# Interface changes in an antibody Fv directed at a Bacillota carrier domain-containing protein

Target sequence: MQEIKEIKNEIRSYMKENFLFGYKDDELLDDTSFLEIGVLDSTGIMELVAFLEREFKISVLDEEIIQENLDSIDLISDYLLKKLA

Starting Fv: VH: DVQLQESGPSLVKPSQTLSLTCSVTGDSISSHDYSWIRKFPGNRLEYMGYVDDDGDTYYNPSLKSRISITRDTSKNQYYLDLNSVTTEDTATYYCANGRLFYWGQGTLVTVSA VL: DIVLTQSPATLSVTPGNSVSLSCRASQSVSVFLHWYQQKSHESPRLLIKYIKVRESGIPSRFRGRGRGTRFRLSINSVETEDFGMYFCQQGYSDNKTFGGGTKLEIK

Predicted starting complex, target first:
């Protein structure tokens, strides 16, 4: 598997394990808005940020904690590529 | 922490099938991709393929007619079968995770008459 | 397949001196370029992931840099424990590939 797809799968697994209680289907698409389906609140966003910082060894700045960077698997992966470059 | 360990025979005769097992601890193999890699004498590394979290596979085109990667999620193990081996398949075989960040210790397989 | 060409094939160095190892890709691999060390009778050990990110426990004398198709691994003030093989690897494509390796040996 291409590594970008592995990264997306890792983010998806994290979201399912930590925010999607008892649900096992694959309804979490790469472009699904986390806010629209109600899986993230302010505490959940900070947990997601901590996961990204730990997993990818990046620093997420306060001004980068925005929907345009974090509201879907696709947006997070795009954000990660920019931080890693 | 993910740990991987290869097991299987160290000697295989030409034309037979090379069969190896990778045992995984610290992660469920149904959650991520898992890979096989081999290293030939002379230090050349070759990626062999993967089984993904859905159980689908990818194989290096140079091996596609001879390779099979399977898994048993209840045992948290995945397997390599390489058919019709020759002495050119003599190598150290490694299992690793999908991104190749965690590797087993490797097992030398010699193909000899 | 994406071909990774490592140079030099062998690099002889006196401990304390610094070295730089080259990896060139036949096409862009984005950020998906990683460096491994492999000592005799050991498994490959991840040193640097995503071009420049040191893995936990890797000394700061190891540094990665590059972009696109040209990448380098620097080892500042080589120590005796650093001798061995070094490989670059790309994860951009499904068929991951490795460079041919650079052997770092004592001068």
């Amino acid at each position: 598997m291409q590594e970008i797809k592995e990264i997306k799968n890792e983010i998806r697994s994290y979201m399912k394990e930590n925010f999607l209680f008892g649900y096992k289907d694959d309804e979490l698409l790469d472009d699904t808005s986390f806010l629209e389906i109600g899986v993230l609140d302010s505490t959940g966003i900070m947990e997601l940020v901590a996961f990204l910082e730990r997993e990818f060894k990046i620093s997420v700045l306060d001004e980068e904690i925005i929907q345009e960077n974090l509201d879907s698997i696709d947006l997070i992966s795009d954000y990660l590529l920019k931080k890693l470059a | 922490d993910v740990q991987l360990q290869e097991s299987g025979p160290s000697l295989v005769k030409p034309s037979q099938t090379l069969s190896l097992t990778c045992s995984v601890t610290g992660d469920s193999i149904s959650s991520h991709d898992y890979s096989w890699i081999r290293k030939f004498p002379g230090n050349r590394l070759e990626y062999m393929g993967y089984v993904d979290d859905d159980g689908d596979t990818y194989y290096n085109p140079s091996l596609k007619s001879r390779i099979s990667i399977t898994r048993d999620t209840s045992k948290n193990q995945y397997y390599l079968d390489l058919n019709s081996v020759t002495t050119e398949d003599t190598a150290t075989y490694y299992c690793a995770n999908g991104r190749l960040f965690y590797w087993g210790q490797g097992t030398l397989v010699t193909v000899s008459a | 397949d994406i071909v990774l060409t490592q140079s030099p094939a062998t690099l002889s160095v006196t401990p304390g001196n610094s070295v730089s190892l080259s990896c060139r890709a036949s096409q862009s691999v984005s950020v998906f370029l990683h460096w491994y060390q492999q000592k005799s009778h050991e498994s490959p050990r991840l040193l640097i992931k995503y071009i420049k990110v040191r893995e936990s426990g890797i000394p700061s004398r190891f540094r990665g840099r590059g972009r696109g198709t040209r990448f380098r691994l620097s080892i500042n003030s080589v120590e005796t424990e650093d001798f061995g093989m070094y490989f670059c690897q790309q994860g951009y494509s499904d068929n991951k590939t490795f460079g041919g390796g650079t052997k770092l040996e004592i001068k």

The target was a carrier domain-containing protein from Bacillota, possibly a single domain of it. The site combined the target's N-terminus and glutamate-rich first helix with a hydrophobic patch around Ile4, Ile7, Phe56, Leu81 and Leu84. In the starting design, the heavy chain met target Met1, Glu3, Glu6 and Glu10, while the light chain covered the patch and hydrogen-bonded to the N-terminal residues. Numbering is sequential along each chain.

All structures and binding effects described here were computed, not measured. Each round was made from, and compared with, the best design up to that point, called the baseline.

## Round 1

The light-chain Gly91→Tyr variant was predicted to perform far worse against the target than the baseline. Glycine had formed a backbone-to-backbone hydrogen bond with target Glu3, whereas the variant could not be placed reliably. So close an approach probably left no room for a ring, and glycine was retained.

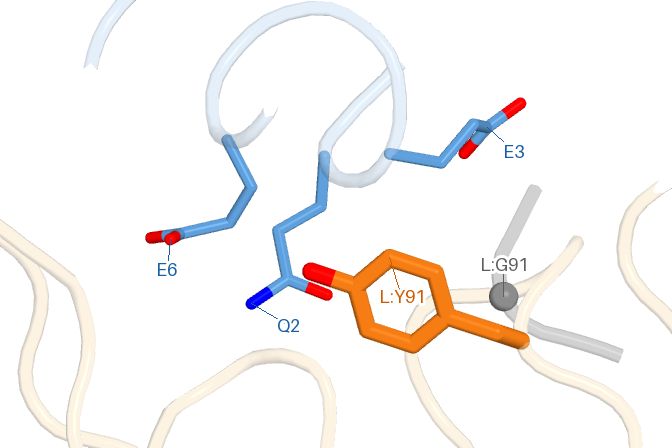
Light-chain Gly91→Tyr beside target Gln2, Glu3 and Glu6, with the old residue gray, the new one orange and the target blue. Only one of the repeated predictions is pictured each time, with dashes for its possible hydrogen bonds; the description keeps to bonds found in a majority of the models.

## Round 2

Calculations indicated that heavy-chain Asp53→Ser + light-chain Gly91→Phe strongly disfavored complex formation. The aspartate had only grazed target Asn9, while the glycine had bonded to the target Glu3 backbone. No dependable binding arrangement emerged, and the pair was dropped. Crowding at light-chain position 91 was again plausible, although the serine may have contributed.

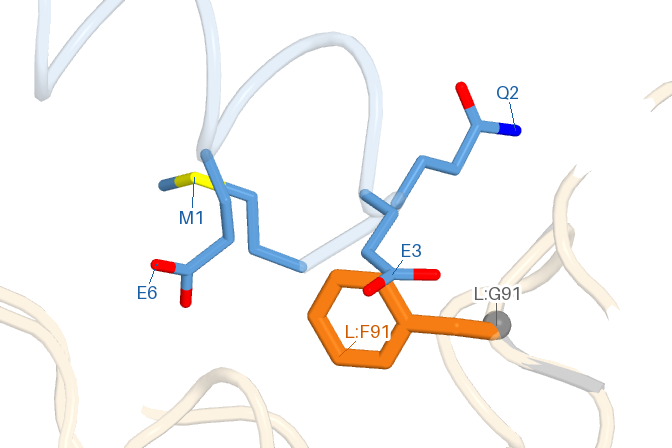
Light-chain Gly91→Phe, overlaid on the earlier pose, near target Met1, Gln2, Glu3 and Glu6.

## Round 3

Light-chain Phe32→Lys + Lys52→Val made predicted binding much weaker. The phenylalanine had rested against target Glu3, Ile4 and Leu81, and the original lysine had hydrogen-bonded to the target Ala85 backbone. The variant's placement was uncertain. Putting a charge beside hydrophobic residues, removing the hydrogen bond, or both could have been responsible. The baseline stood.

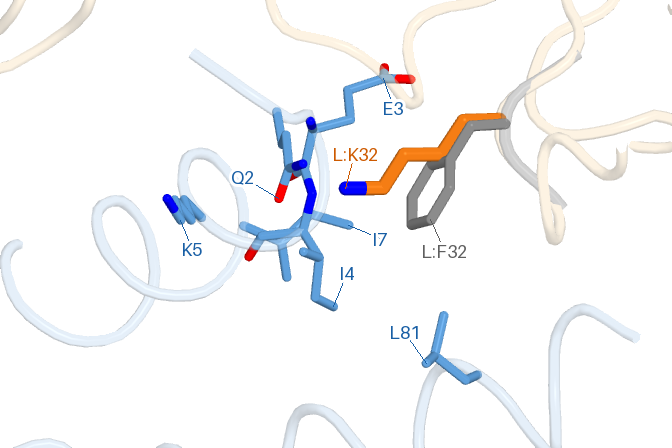
Light-chain Phe32→Lys, overlaid on the earlier pose, near target Glu3, Ile4, Ile7 and Leu81.

## Round 4

With light-chain Phe32→Ile, affinity was expected to stay about the same. Isoleucine kept the contact with target Glu3 but lost Ile4 and Leu81. Meanwhile, target Gln2 gained packing from heavy-chain Asp33 and hydrogen bonds from the heavy-chain Gly98 backbone and light-chain Lys96. These gains may have offset the losses, but the swap was not adopted.

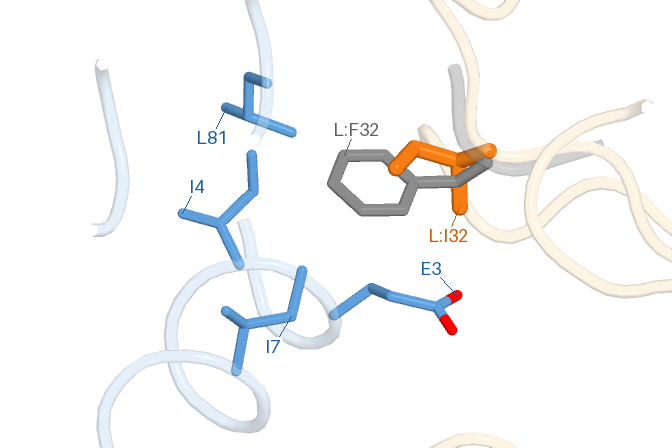
Light-chain Phe32→Ile with target Glu3, Ile4, Ile7 and Leu81.

## Round 5

Set against the baseline, heavy-chain Ser30→Thr + light-chain Phe32→Leu showed superior predicted binding. Neither serine nor threonine touched the target consistently. Leucine gave up target Leu81 but held both Glu3 and Ile4, and the hydrogen bonds to target Gln2 seen in round 4 reappeared. Leucine may have allowed those bonds while preserving more hydrophobic packing than isoleucine, though its effect was not isolated. Both swaps entered the baseline.

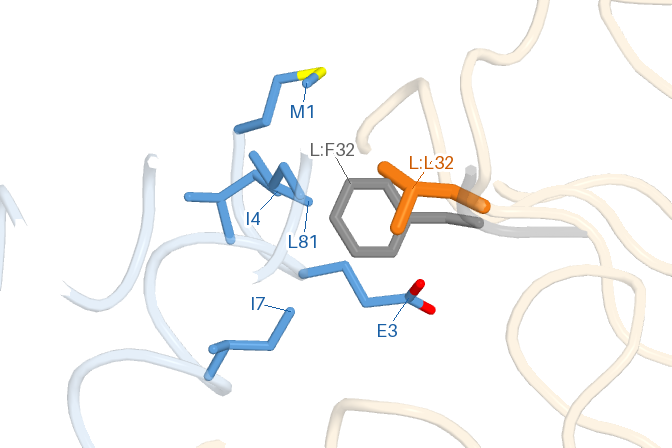
Light-chain Phe32→Leu with target Met1, Glu3, Ile4, Ile7 and Leu81.

## Round 6

The light-chain Val53→Leu + Asp94→Thr variant was predicted to perform far worse than the baseline. Valine had lain against target Lys57, and aspartate had hydrogen-bonded to the target Gln2 backbone. The variant had no well-defined position on the target and was discarded. Threonine may have been a poor substitute for the carboxylate as an acceptor, but leucine's extra bulk could also have mattered.

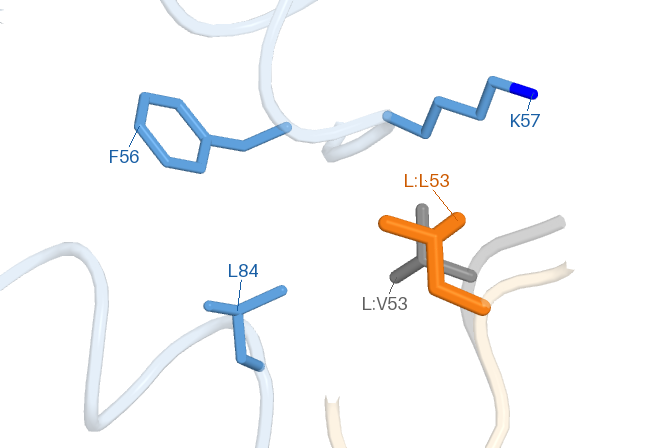
Light-chain Val53→Leu with target Phe56, Lys57 and Leu84.

## Round 7

Calculations indicated that heavy-chain Ser31→Asp + light-chain Arg54→Asn was roughly neutral toward complex formation. The serine had brushed target Asn9, and the aspartate brushed Asn9 and Ser13. Arginine and asparagine alike only skimmed target Lys57. These contacts were probably too marginal to matter, and neither swap was kept.

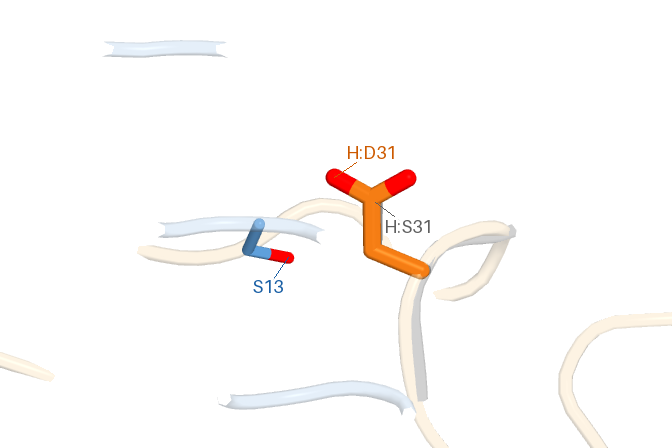
Heavy-chain Ser31→Asp with target Ser13.

## Round 8

Light-chain Leu32→Tyr + Gly91→His made modelled binding much weaker. Leucine had packed against target Glu3 and Ile4, with the glycine now just touching Glu3. No reliable complex was obtained, and the baseline was unchanged. Since the starting design had accommodated a ring at light-chain position 32, bulk at position 91 was the likelier cause.

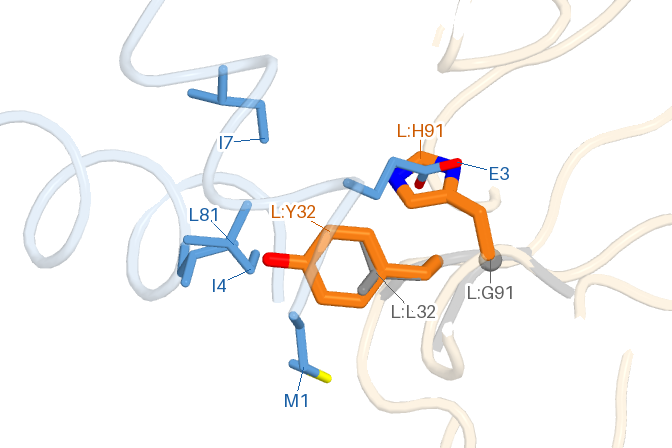
Light-chain Leu32→Tyr + Gly91→His, overlaid on the earlier pose, near target Glu3, Ile4, Ile7 and Leu81.

## Round 9

With light-chain Lys52→Phe + Asp94→Tyr, affinity was expected to fall sharply. In this baseline the lysine made only glancing contact with target Leu84 and Ala85, whereas the aspartate still bonded to the target Gln2 backbone. The variant's contacts could not be assigned with confidence, but losing that bond was a plausible cost. Both swaps were set aside.

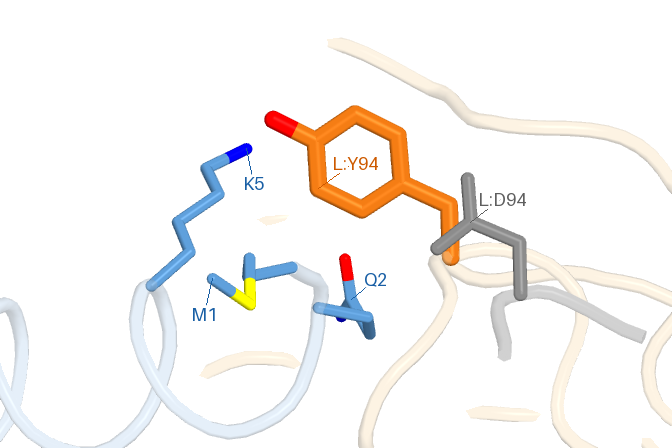
Light-chain Asp94→Tyr with target Met1, Gln2 and Lys5.

## Round 10

Compared with the baseline, heavy-chain Asp33→Ala showed far superior predicted binding. The aspartate had made a hydrogen bond to target Gln2 and a salt bridge with target Lys5, but it also held a negative charge close to target Glu6. Alanine kept the packing on Gln2 and Glu6 and the backbone hydrogen bond to Glu6, while heavy-chain Asp54 picked up a salt bridge to Lys5.

Relief of charge repulsion at a closely packed position was the likely benefit. It apparently outweighed the approach of heavy-chain Asp53 to target Glu6, along with lost packing by heavy-chain His32 on target Glu6 and light-chain His34 on target Glu3. The swap was carried forward.

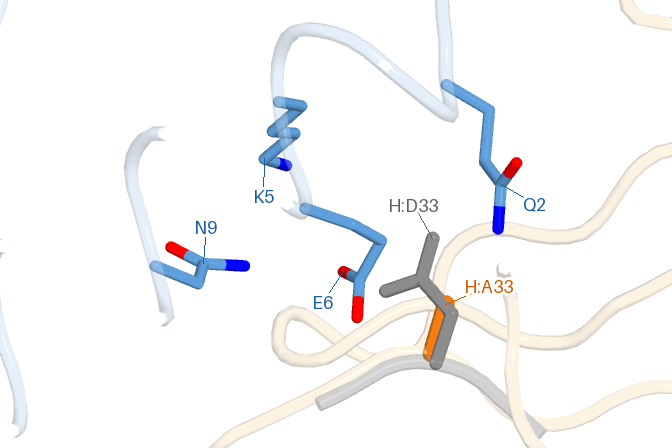
Heavy-chain Asp33→Ala with target Gln2, Lys5, Glu6 and Asn9.

## Round 11

The light-chain Asp94→Tyr variant was predicted to perform far worse than the baseline. Tyrosine leaned on target Gln2 without replacing the hydrogen bond to its backbone. Also lost were the heavy-chain Gly98 bond to target Gln2, the light-chain Lys96 salt bridge with target Glu3 and light-chain Leu32 packing on target Ile4, although light-chain His34 regained packing on Glu3. Tested alone, this swap suggested that the aspartate supported the surrounding polar network. Aspartate was retained.

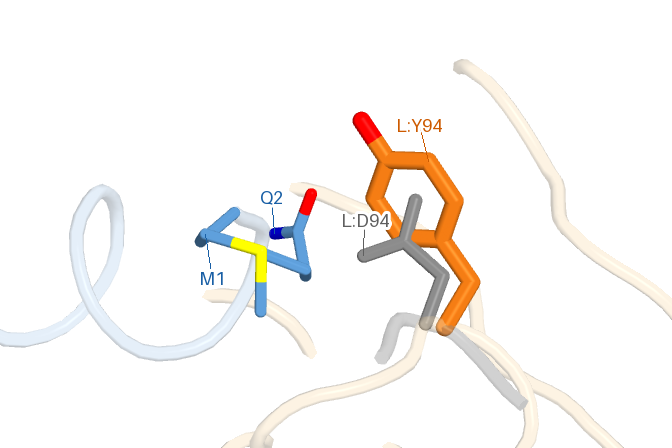
Light-chain Asp94→Tyr with target Met1 and Gln2.

## Round 12

Calculations indicated that heavy-chain Arg99→Asn + light-chain Tyr50→Ile strongly disfavored complex formation. The shorter, neutral asparagine still touched target Glu3 but lost the packing on Glu6 and the salt bridge with Glu10. Isoleucine held target Phe56 and Leu84 but not Ile7, and light-chain Val31 lost its packing on target Leu84. Reduced charge pairing and thinner hydrophobic coverage could each have contributed. The pair was rejected.

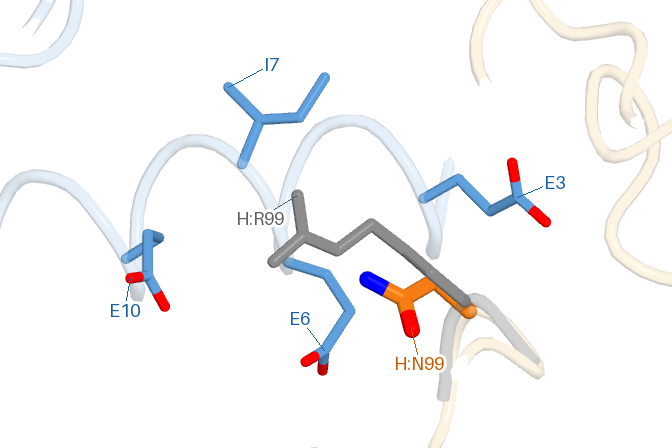
Heavy-chain Arg99→Asn with target Glu3, Glu6, Ile7 and Glu10.

## Round 13

Light-chain Gln89→Leu + Lys96→Arg made predicted binding weaker. The glutamine's faint contact with target Glu3 disappeared. Lysine had hydrogen-bonded to target Gln2 and formed a salt bridge with Glu3, whereas arginine scarcely reached either. Target Gln2 also lost its bond to heavy-chain Gly98 and gained one to heavy-chain Tyr50. Lysine's shape may have mattered as well as its charge, though the swaps were not separated. Neither was kept.

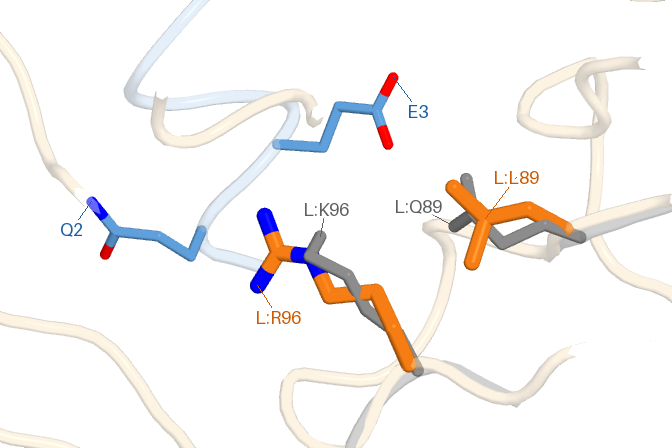
Light-chain Gln89→Leu + Lys96→Arg with target Gln2 and Glu3.

## Round 14

With light-chain Leu33→Phe, affinity was expected to remain essentially level. Neither side chain made lasting contact with the target. The neighboring light-chain Leu32 lost its packing on target Ile4, apparently at little cost. The baseline stayed as it was.

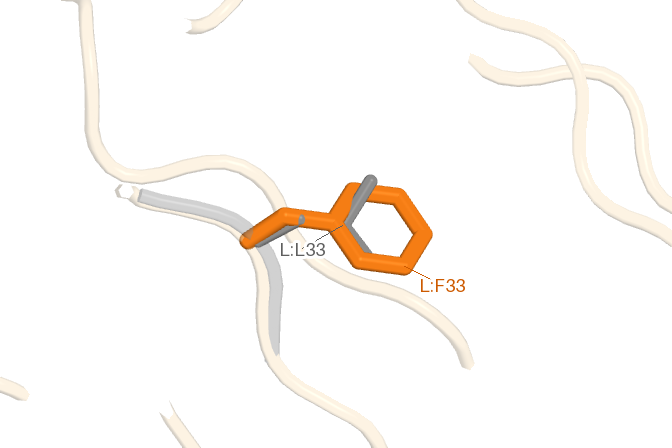
Light-chain Leu33→Phe, with no target residue near enough to be drawn.

## Round 15

Set against the baseline, heavy-chain Ser31→Lys + His32→Phe showed superior computed binding. Where serine had only grazed target Asn9, the long, positive lysine reached target Glu17 to form a salt bridge. Histidine had packed on target Asn9, while phenylalanine spread across Glu6, Asn9 and Glu10. Either the added charge pair or the broader cover of the helix could have explained the gain, and both swaps were carried forward.

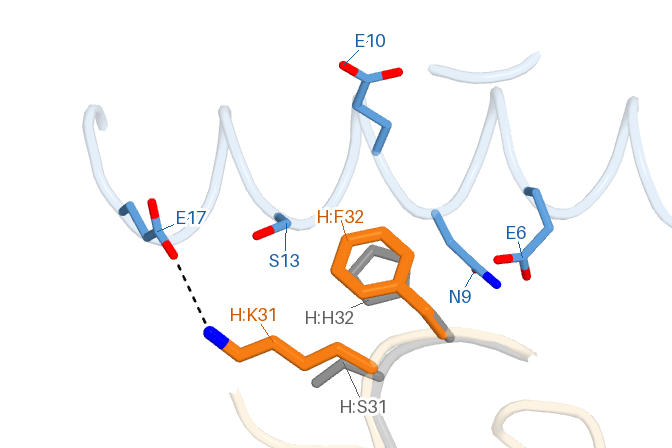
Heavy-chain Ser31→Lys + His32→Phe with target Glu6, Asn9, Glu10, Ser13 and Glu17.

## Round 16

The heavy-chain Gly98→Leu variant was predicted to perform far worse than the baseline. Glycine's backbone hydrogen bond to target Gln2 gave way to a slight leucine contact with target Glu3, and the Fv shifted. Heavy-chain Tyr50 and Asp52 now met target Met1, but heavy-chain Lys31 lost target Glu17 and heavy-chain Phe32 lost target Glu6 and Asn9. The added side chain probably did not fit the previous arrangement, so glycine stayed.

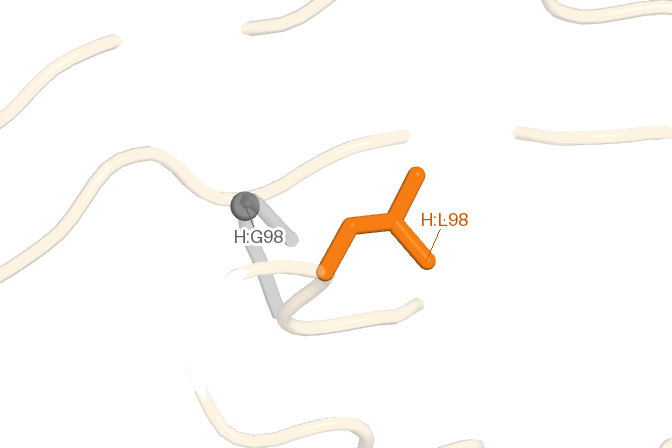
Heavy-chain Gly98→Leu, with the old binder overlaid on the new pose and no target residue near enough to be drawn.

## Final design and preferences of the target

The best design overall came from round 15: VH: DVQLQESGPSLVKPSQTLSLTCSVTGDSITKFAYSWIRKFPGNRLEYMGYVDDDGDTYYNPSLKSRISITRDTSKNQYYLDLNSVTTEDTATYYCANGRLFYWGQGTLVTVSA VL: DIVLTQSPATLSVTPGNSVSLSCRASQSVSVLLHWYQQKSHESPRLLIKYIKVRESGIPSRFRGRGRGTRFRLSINSVETEDFGMYFCQQGYSDNKTFGGGTKLEIK

It carried heavy-chain Ser30→Thr + Ser31→Lys + His32→Phe + Asp33→Ala and light-chain Phe32→Leu. Its predicted binding was far better than that of the starting design, and its interface was modelled with confidence.

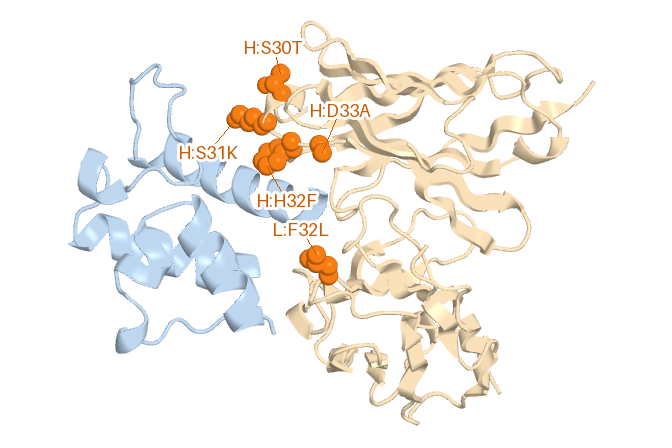
The final complex, with the target pale blue, the binder pale orange and side chains that differ from the start shown as orange spheres.

Along the target's acidic helix, the predictions favored a small, uncharged residue at heavy-chain position 33, the clearest gain from a single swap. The favored design also placed heavy-chain Phe32 across the helix and used long, positive side chains, heavy-chain Lys31 and Arg99, to reach target Glu17 and Glu10, although these were only tested in pairs of swaps. Charge matching was local, since heavy-chain Asp52, Asp53 and Asp54 paired with target Lys5.

At the target's Gln2 and Glu3, the predictions favored a polar network involving light-chain Asp94 and Lys96, with glycines at light-chain 91 and heavy-chain 98 apparently allowing close approach. Light-chain Val31, Tyr50 and Val53 covered the hydrophobic patch, and leucine suited light-chain position 32 at its edge. The calculations argued against bulky residues at either glycine, an acid at heavy-chain 33 and loss of light-chain Asp94. Less directly, they also argued against replacing heavy-chain Arg99, light-chain Tyr50 or light-chain Lys96.